The target is an archaeal transcriptional regulator of the Lrp/AsnC family.

Target sequence: MVDRASYEGVTAIVGLKIVPGMEDTVCNESGSLAGISHTFKSFGSFDVIVFLTLDHSDVPALLKRLKKVEGVLDVHPLKFVP

Starting antibody Fv, numbered sequentially along each chain: VH: QVQLQESGPGLVAPSQSLSITCTVSGFSLTSYAVNWVRQPPGKGLEWLGMIVSDGSTAYNSALKSRLSISKDNSKSQVFLKMNSLHTDDTARYYCARQDDNALDYWGQGTTVTVSS VL: DIVLTQSPASLSASVGETVTITCRASGNVYYLLAWYQQKQGKSPQLLVYYASLLADGVPSRFSGSGSGTQYSLKINSLQPDDFGSYYCQHSWSSPYTFGGGTKLEIK

Structure prediction before any mutation:
Amino acid sequence: MVDRASYEGVTAIVGLKIVPGMEDTVCNESGSLAGISHTFKSFGSFDVIVFLTLDHSDVPALLKRLKKVEGVLDVHPLKFVP
Amino acid sequence: QVQLQESGPGLVAPSQSLSITCTVSGFSLTSYAVNWVRQPPGKGLEWLGMIVSDGSTAYNSALKSRLSISKDNSKSQVFLKMNSLHTDDTARYYCARQDDNALDYWGQGTTVTVSS
Amino acid sequence: DIVLTQSPASLSASVGETVTITCRASGNVYYLLAWYQQKQGKSPQLLVYYASLLADGVPSRFSGSGSGTQYSLKINSLQPDDFGSYYCQHSWSSPYTFGGGTKLEIK
């Protein structure tokens, strides 16, 4: 990675599908969870993209916590950084 | 309270079509995907396909040309149609709700026998 | 398509023993792996989702683990009620294939 300063330590990228109109709430609440470094509103198959800094073994618990955030309908890992 | 129940024809002749209805209660089809899974006698589970809350579908690639999944949100029903039946399609057919990327509630299944 | 290979295909064990069933994926499934128990004549029941989280009501003697392409289901202190078939399934990419199953017989 040539330019990684703003994404240093990212171990996984997760996509969220959400209730329409809840983008700000979901970004704010998911971004406050431990192990999440960035949240972005997105266009396409997912409404919010979340960047994780957790060890890979902690990902299952975080997926469940993300699913519990108000407005989140679905949670999909998109990529794991080795 | 979450329930799924399959209703199908029982006995069907080869080359004909199969139609099975999954009636759900306790959840909305606009919020959850529903999957179809079958199990031939004495064998394992085979994923057939799914319909997502927004109505989009995905199918088992080996069966895709013969399968159609649709739903009626207002009736809480999901439909499976399979064309050009063969005796190998004899199985117990299940519908199941998807939550947390897994199948958390299953119907009791309905047995379909394909025989002349 | 991702193929899930379960092993062993069958096993026998005594009450009180610990058993482990494995599921190997032909490609990474990124923790999107579930385990199901099916007792004879019954519908499957979800045991584990996200590779390691127990479904509601599942006894803590069941545990799932793994990552990448290698996943396992462990049953500690086997009970008579645990006999039946066990299946893994991934939900990473369509089609959401099942493993071939493992039949557990209790003696």

All structures and binding changes described here are computational predictions, not observations.

## Candidate 1: VL 30 and 53

VL tyrosine 30 to phenylalanine, with VL leucine 53 to glutamine, greatly underperforms the starting design in silico. Originally, Tyr30 in CDR-L1 rests against target Phe80, and Leu53 in CDR-L2 against target Pro60 and Lys64. The candidate has no reliable pose, and either replacement could be responsible.

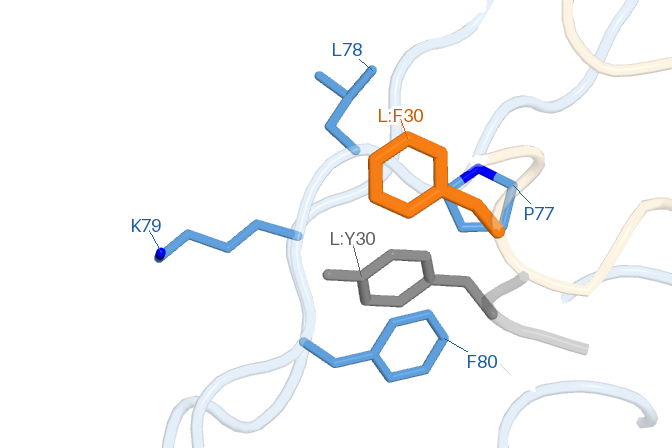
VL Tyr30 to Phe near target Pro77 and Phe80, with the old side chain gray, the new one orange and target residues blue. Here and below, any dashes link polar atoms that lie close in one sampled model; a bond that most other predictions lack is treated as absent in the text.

## Candidate 2: VL 31 and 32

With VL tyrosine 31 to phenylalanine and VL leucine 32 to threonine, predicted affinity decreases sharply. In the incumbent, still the starting design, Tyr31 contacts target His56, Val59, Pro60 and Phe80 and hydrogen-bonds to the His56 backbone. Leu32 meets target Pro77. Both replacements are discarded, though the uncertain new pose cannot show which does the harm.

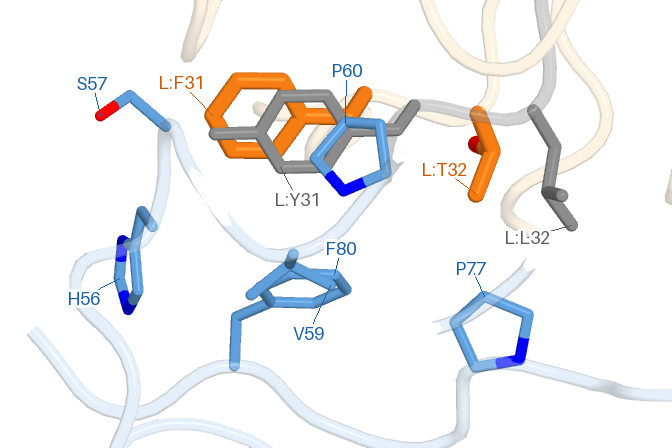
VL Tyr31 to Phe and Leu32 to Thr near target His56, Pro60, Pro77 and Phe80.

## Candidate 3: VL 31 and 52

VL tyrosine 31 to phenylalanine, paired with VL serine 52 to threonine, is predicted to stabilize the complex greatly. Phe31 gives up the hydrogen bond but keeps the ring's contacts, which may suit this largely nonpolar patch. Thr52, like serine, only grazes target Pro60. Elsewhere, VL Tyr50 reaches target Val75, and VL Trp92 gains a hydrogen bond to the target Pro77 backbone. Neither replacement can be credited alone, and both enter the new incumbent.

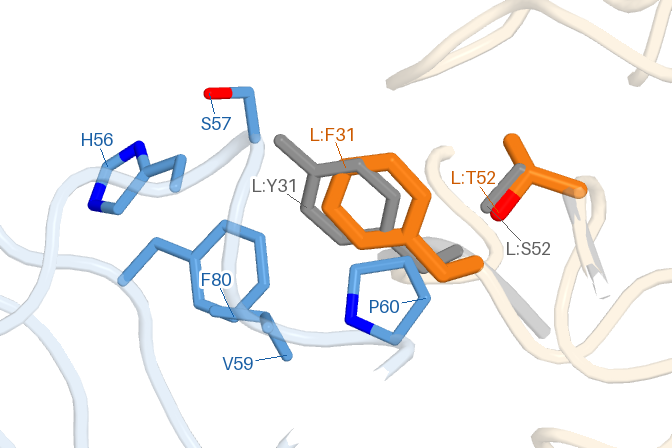
VL Tyr31 to Phe and Ser52 to Thr near target His56, Val59, Pro60 and Phe80.

## Candidate 4: VL 30

When VL tyrosine 30 to phenylalanine is made alone, the modelled interaction gets much weaker. The incumbent's Tyr30 touches target Pro77 and Phe80, whereas Phe30 keeps only Phe80. VL Tyr50 loses target Val75, and VL Trp92 trades its hydrogen bond to Pro77 for simple packing. The missing hydroxyl may help seat the surrounding loops.

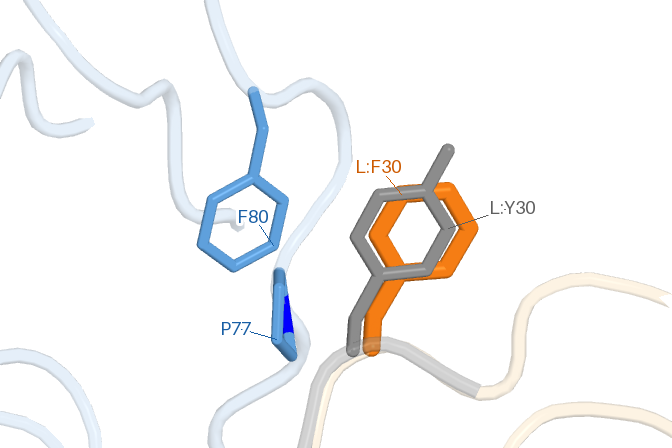
VL Tyr30 to Phe beside target Pro77 and Phe80.

## Candidate 5: VL 32

VL leucine 32 to glutamate is predicted to destabilize the complex severely. Leucine offers a nonpolar surface to the ring of target Pro77. No dependable pose emerges for glutamate, but shielding a charge from water here would probably be costly.

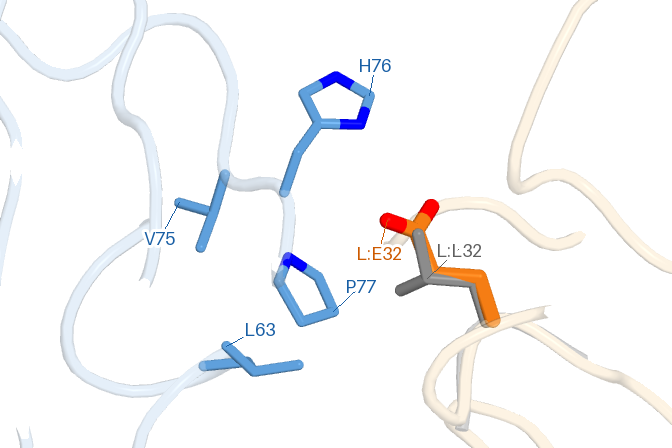
VL Leu32 to Glu near target Leu63, Val75 and Pro77.

## Candidate 6: VH 101

Predicted affinity decreases steeply with VH asparagine 101 to aspartate. The neutral CDR-H3 asparagine lightly brushes target Asp74 and Val75. Aspartate has nearly the same shape but puts a negative charge close to Asp74, making repulsion the likely cause. VL Tyr50 also loses its contact with Val75.

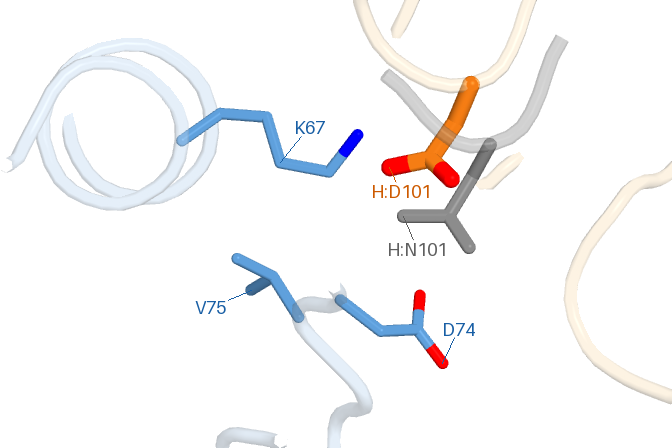
VH Asn101 to Asp near target Lys67, Asp74 and Val75.

## Candidate 7: VL 52

VL threonine 52 to aspartate underperforms the incumbent in silico by a wide margin. Threonine makes only glancing contact with target Pro60, and the candidate cannot be placed with confidence. The contacts do not explain so large a loss.

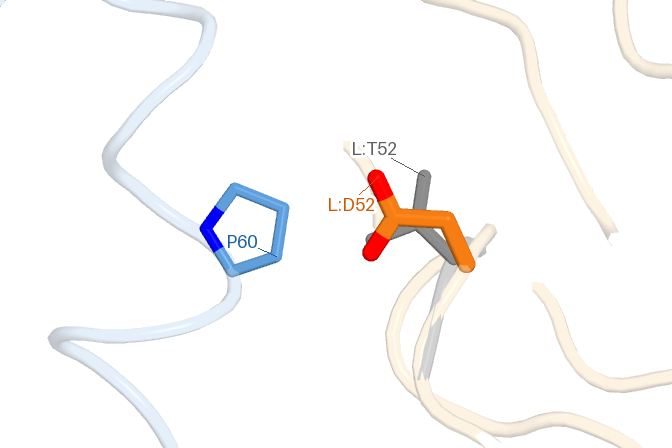
VL Thr52 to Asp near target Pro60, laid onto the incumbent's pose.

## Candidate 8: VL 30

For VL tyrosine 30 to glutamine, the modelled interaction gets far weaker. Glutamine can form hydrogen bonds but lacks the flat ring that lies against target Pro77 and Phe80. Although its pose is uncertain, this result and candidate 4 suggest that both ring and hydroxyl matter.

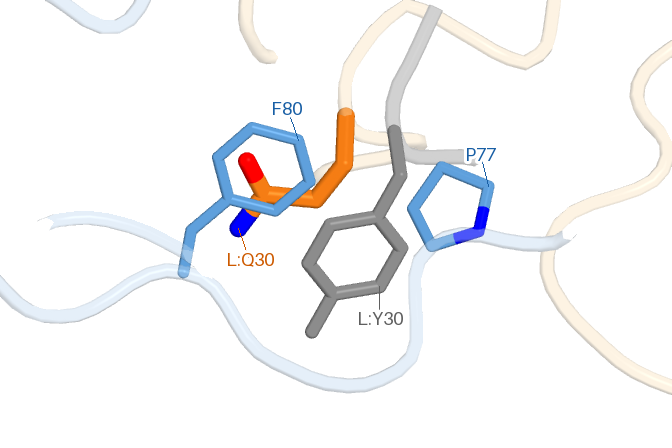
VL Tyr30 to Gln beside target Pro77 and Phe80.

## Candidate 9: VH 99 and 101

Together, VH aspartate 99 to tryptophan and VH asparagine 101 to methionine are predicted to destabilize the complex greatly. Tryptophan cannot reproduce the salt bridge from Asp99 to target Lys67, and methionine removes a polar amide near target Asp74. Either could matter, and no trustworthy pose is available to separate them.

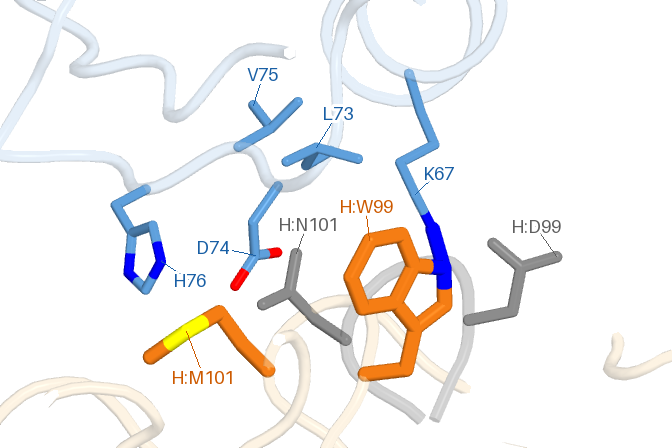
VH Asp99 to Trp and Asn101 to Met near target Lys67, Asp74 and Val75.

## Candidate 10: VL 50

VL tyrosine 50 to phenylalanine causes a large decrease in predicted affinity. This CDR-L2 tyrosine spans Pro60, Leu63 and Lys64 on a target helix and Val75 on a strand. Removing only its hydroxyl leaves the pose unresolved. That group appears important, although the contacts do not reveal why.

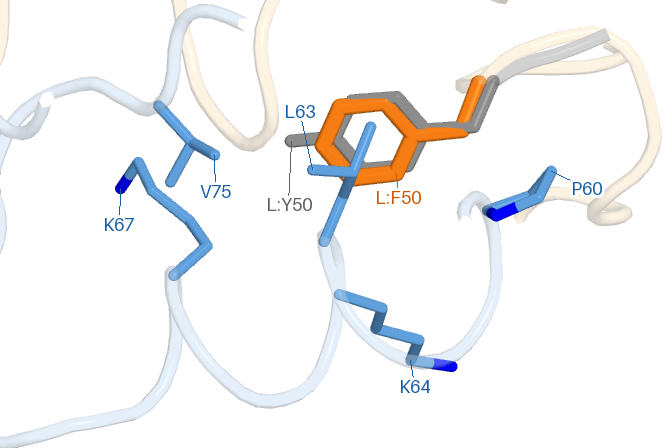
VL Tyr50 to Phe among target Pro60, Leu63, Lys64 and Val75.

## Candidate 11: VL 30 and 50

Combining VL tyrosine 30 to histidine with VL tyrosine 50 to phenylalanine gives a candidate that greatly underperforms in silico. Histidine offers a smaller, more polar ring to target Pro77 and Phe80, but no firm pose is found. Since Phe50 is already damaging alone, histidine's own effect remains unknown.

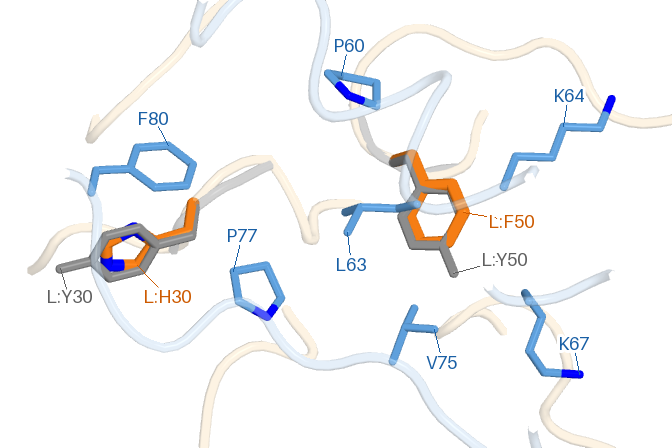
VL Tyr30 to His and Tyr50 to Phe near target Leu63, Val75, Pro77 and Phe80, laid onto the incumbent's pose.

## Candidate 12: VL 31

The modelled interaction gets much weaker with VL phenylalanine 31 to isoleucine, and the pose becomes uncertain. Phenylalanine reaches target His56, Val59, Pro60 and Phe80 at once. Isoleucine is also hydrophobic, but its shorter, branched side chain probably cannot cover that surface.

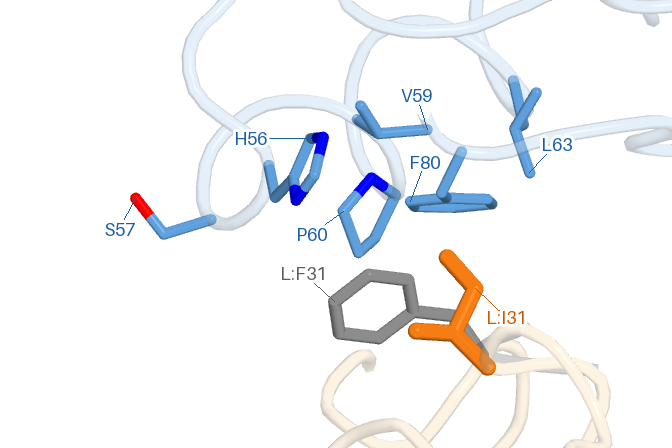
VL Phe31 to Ile among target His56, Val59, Pro60 and Phe80.

## Candidate 13: VL 31 and 92

With VL phenylalanine 31 to glutamate and VL tryptophan 92 to tyrosine, predicted affinity decreases drastically. Glutamate substitutes a charge for the ring beside target Val59 and Phe80, while tyrosine shrinks the CDR-L3 side chain beside target His76 and Pro77. The charge is the likelier problem, but this pair, lacking a reliable pose, cannot establish that.

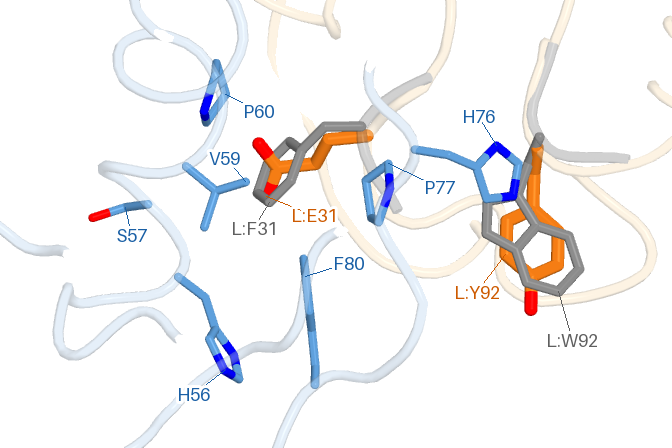
VL Phe31 to Glu and Trp92 to Tyr near target Val59, His76, Pro77 and Phe80, laid onto the incumbent's pose.

## Candidate 14: VL 92

On its own, VL tryptophan 92 to tyrosine outperforms the incumbent in silico and takes its place. Tyrosine keeps the contact with target His76 and the hydrogen bond to the target Pro77 backbone, while a backbone hydrogen bond to His76 disappears. These contacts do not explain the gain, though a smaller ring may fit more easily. The result points to Glu31 as the liability in candidate 13.

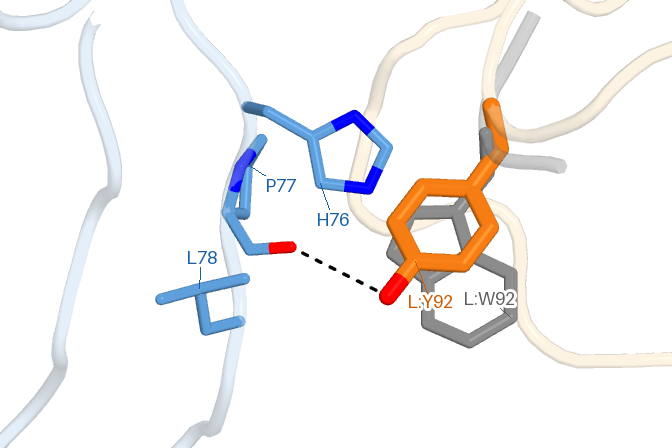
VL Trp92 to Tyr beside target His76, Pro77 and Leu78.

## Candidate 15: VL 30 and 50

VL tyrosine 30 to tryptophan, with VL tyrosine 50 to arginine, is predicted to destabilize the complex severely. Tryptophan may crowd target Pro77 and Phe80, and arginine brings positive charge to a position touching target Leu63 and Lys64. With the pose in doubt, neither explanation can be singled out.

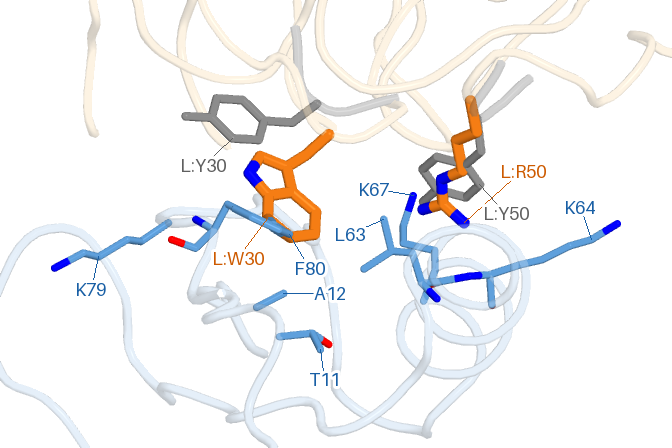
VL Tyr30 to Trp and Tyr50 to Arg near target Leu63, Lys64, Lys67 and Phe80.

## What the predictions favor

Candidate 14 is the best overall, carrying VL Phe31, Thr52 and Tyr92. It greatly outperforms the starting design in silico, with a moderately confident modelled interface.

Final sequence: VH: QVQLQESGPGLVAPSQSLSITCTVSGFSLTSYAVNWVRQPPGKGLEWLGMIVSDGSTAYNSALKSRLSISKDNSKSQVFLKMNSLHTDDTARYYCARQDDNALDYWGQGTTVTVSS VL: DIVLTQSPASLSASVGETVTITCRASGNVYFLLAWYQQKQGKSPQLLVYYATLLADGVPSRFSGSGSGTQYSLKINSLQPDDFGSYYCQHSYSSPYTFGGGTKLEIK

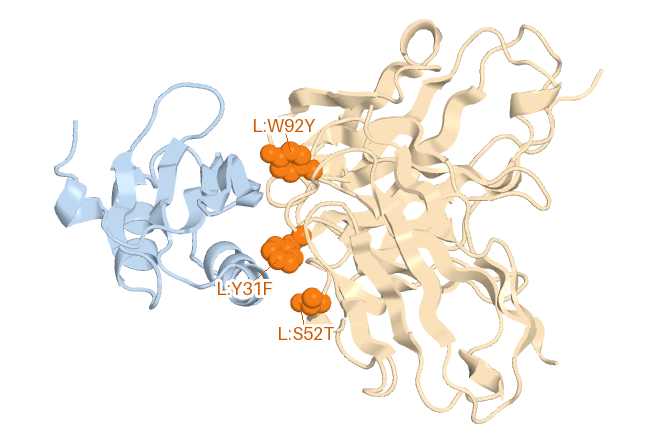
The final complex, with the target pale blue, the binder pale orange and side chains that differ from the start as orange spheres.

The predictions favor aromatic VL side chains spread across the target's helix and strand. Phe31 covers target His56, Val59, Pro60 and Phe80, and Tyr92 engages target His76 and Pro77. VL positions 30 and 50 favor tyrosine, hydroxyl included. Nonpolar VL Leu32 meets target Pro77, while VL Leu53 and framework Tyr49 lie against target Lys64, to which Tyr49 also hydrogen-bonds.

VH supplies polar partners: acidic Asp99 forms a salt bridge with target Lys67, and neutral Asn101 hydrogen-bonds to target Asp74.

The models argue against negative charge at VH 101 or VL 31, 32 and 52, and against losing the ring at VL 30 or 31. Even a replacement as small as tyrosine to phenylalanine must be judged position by position.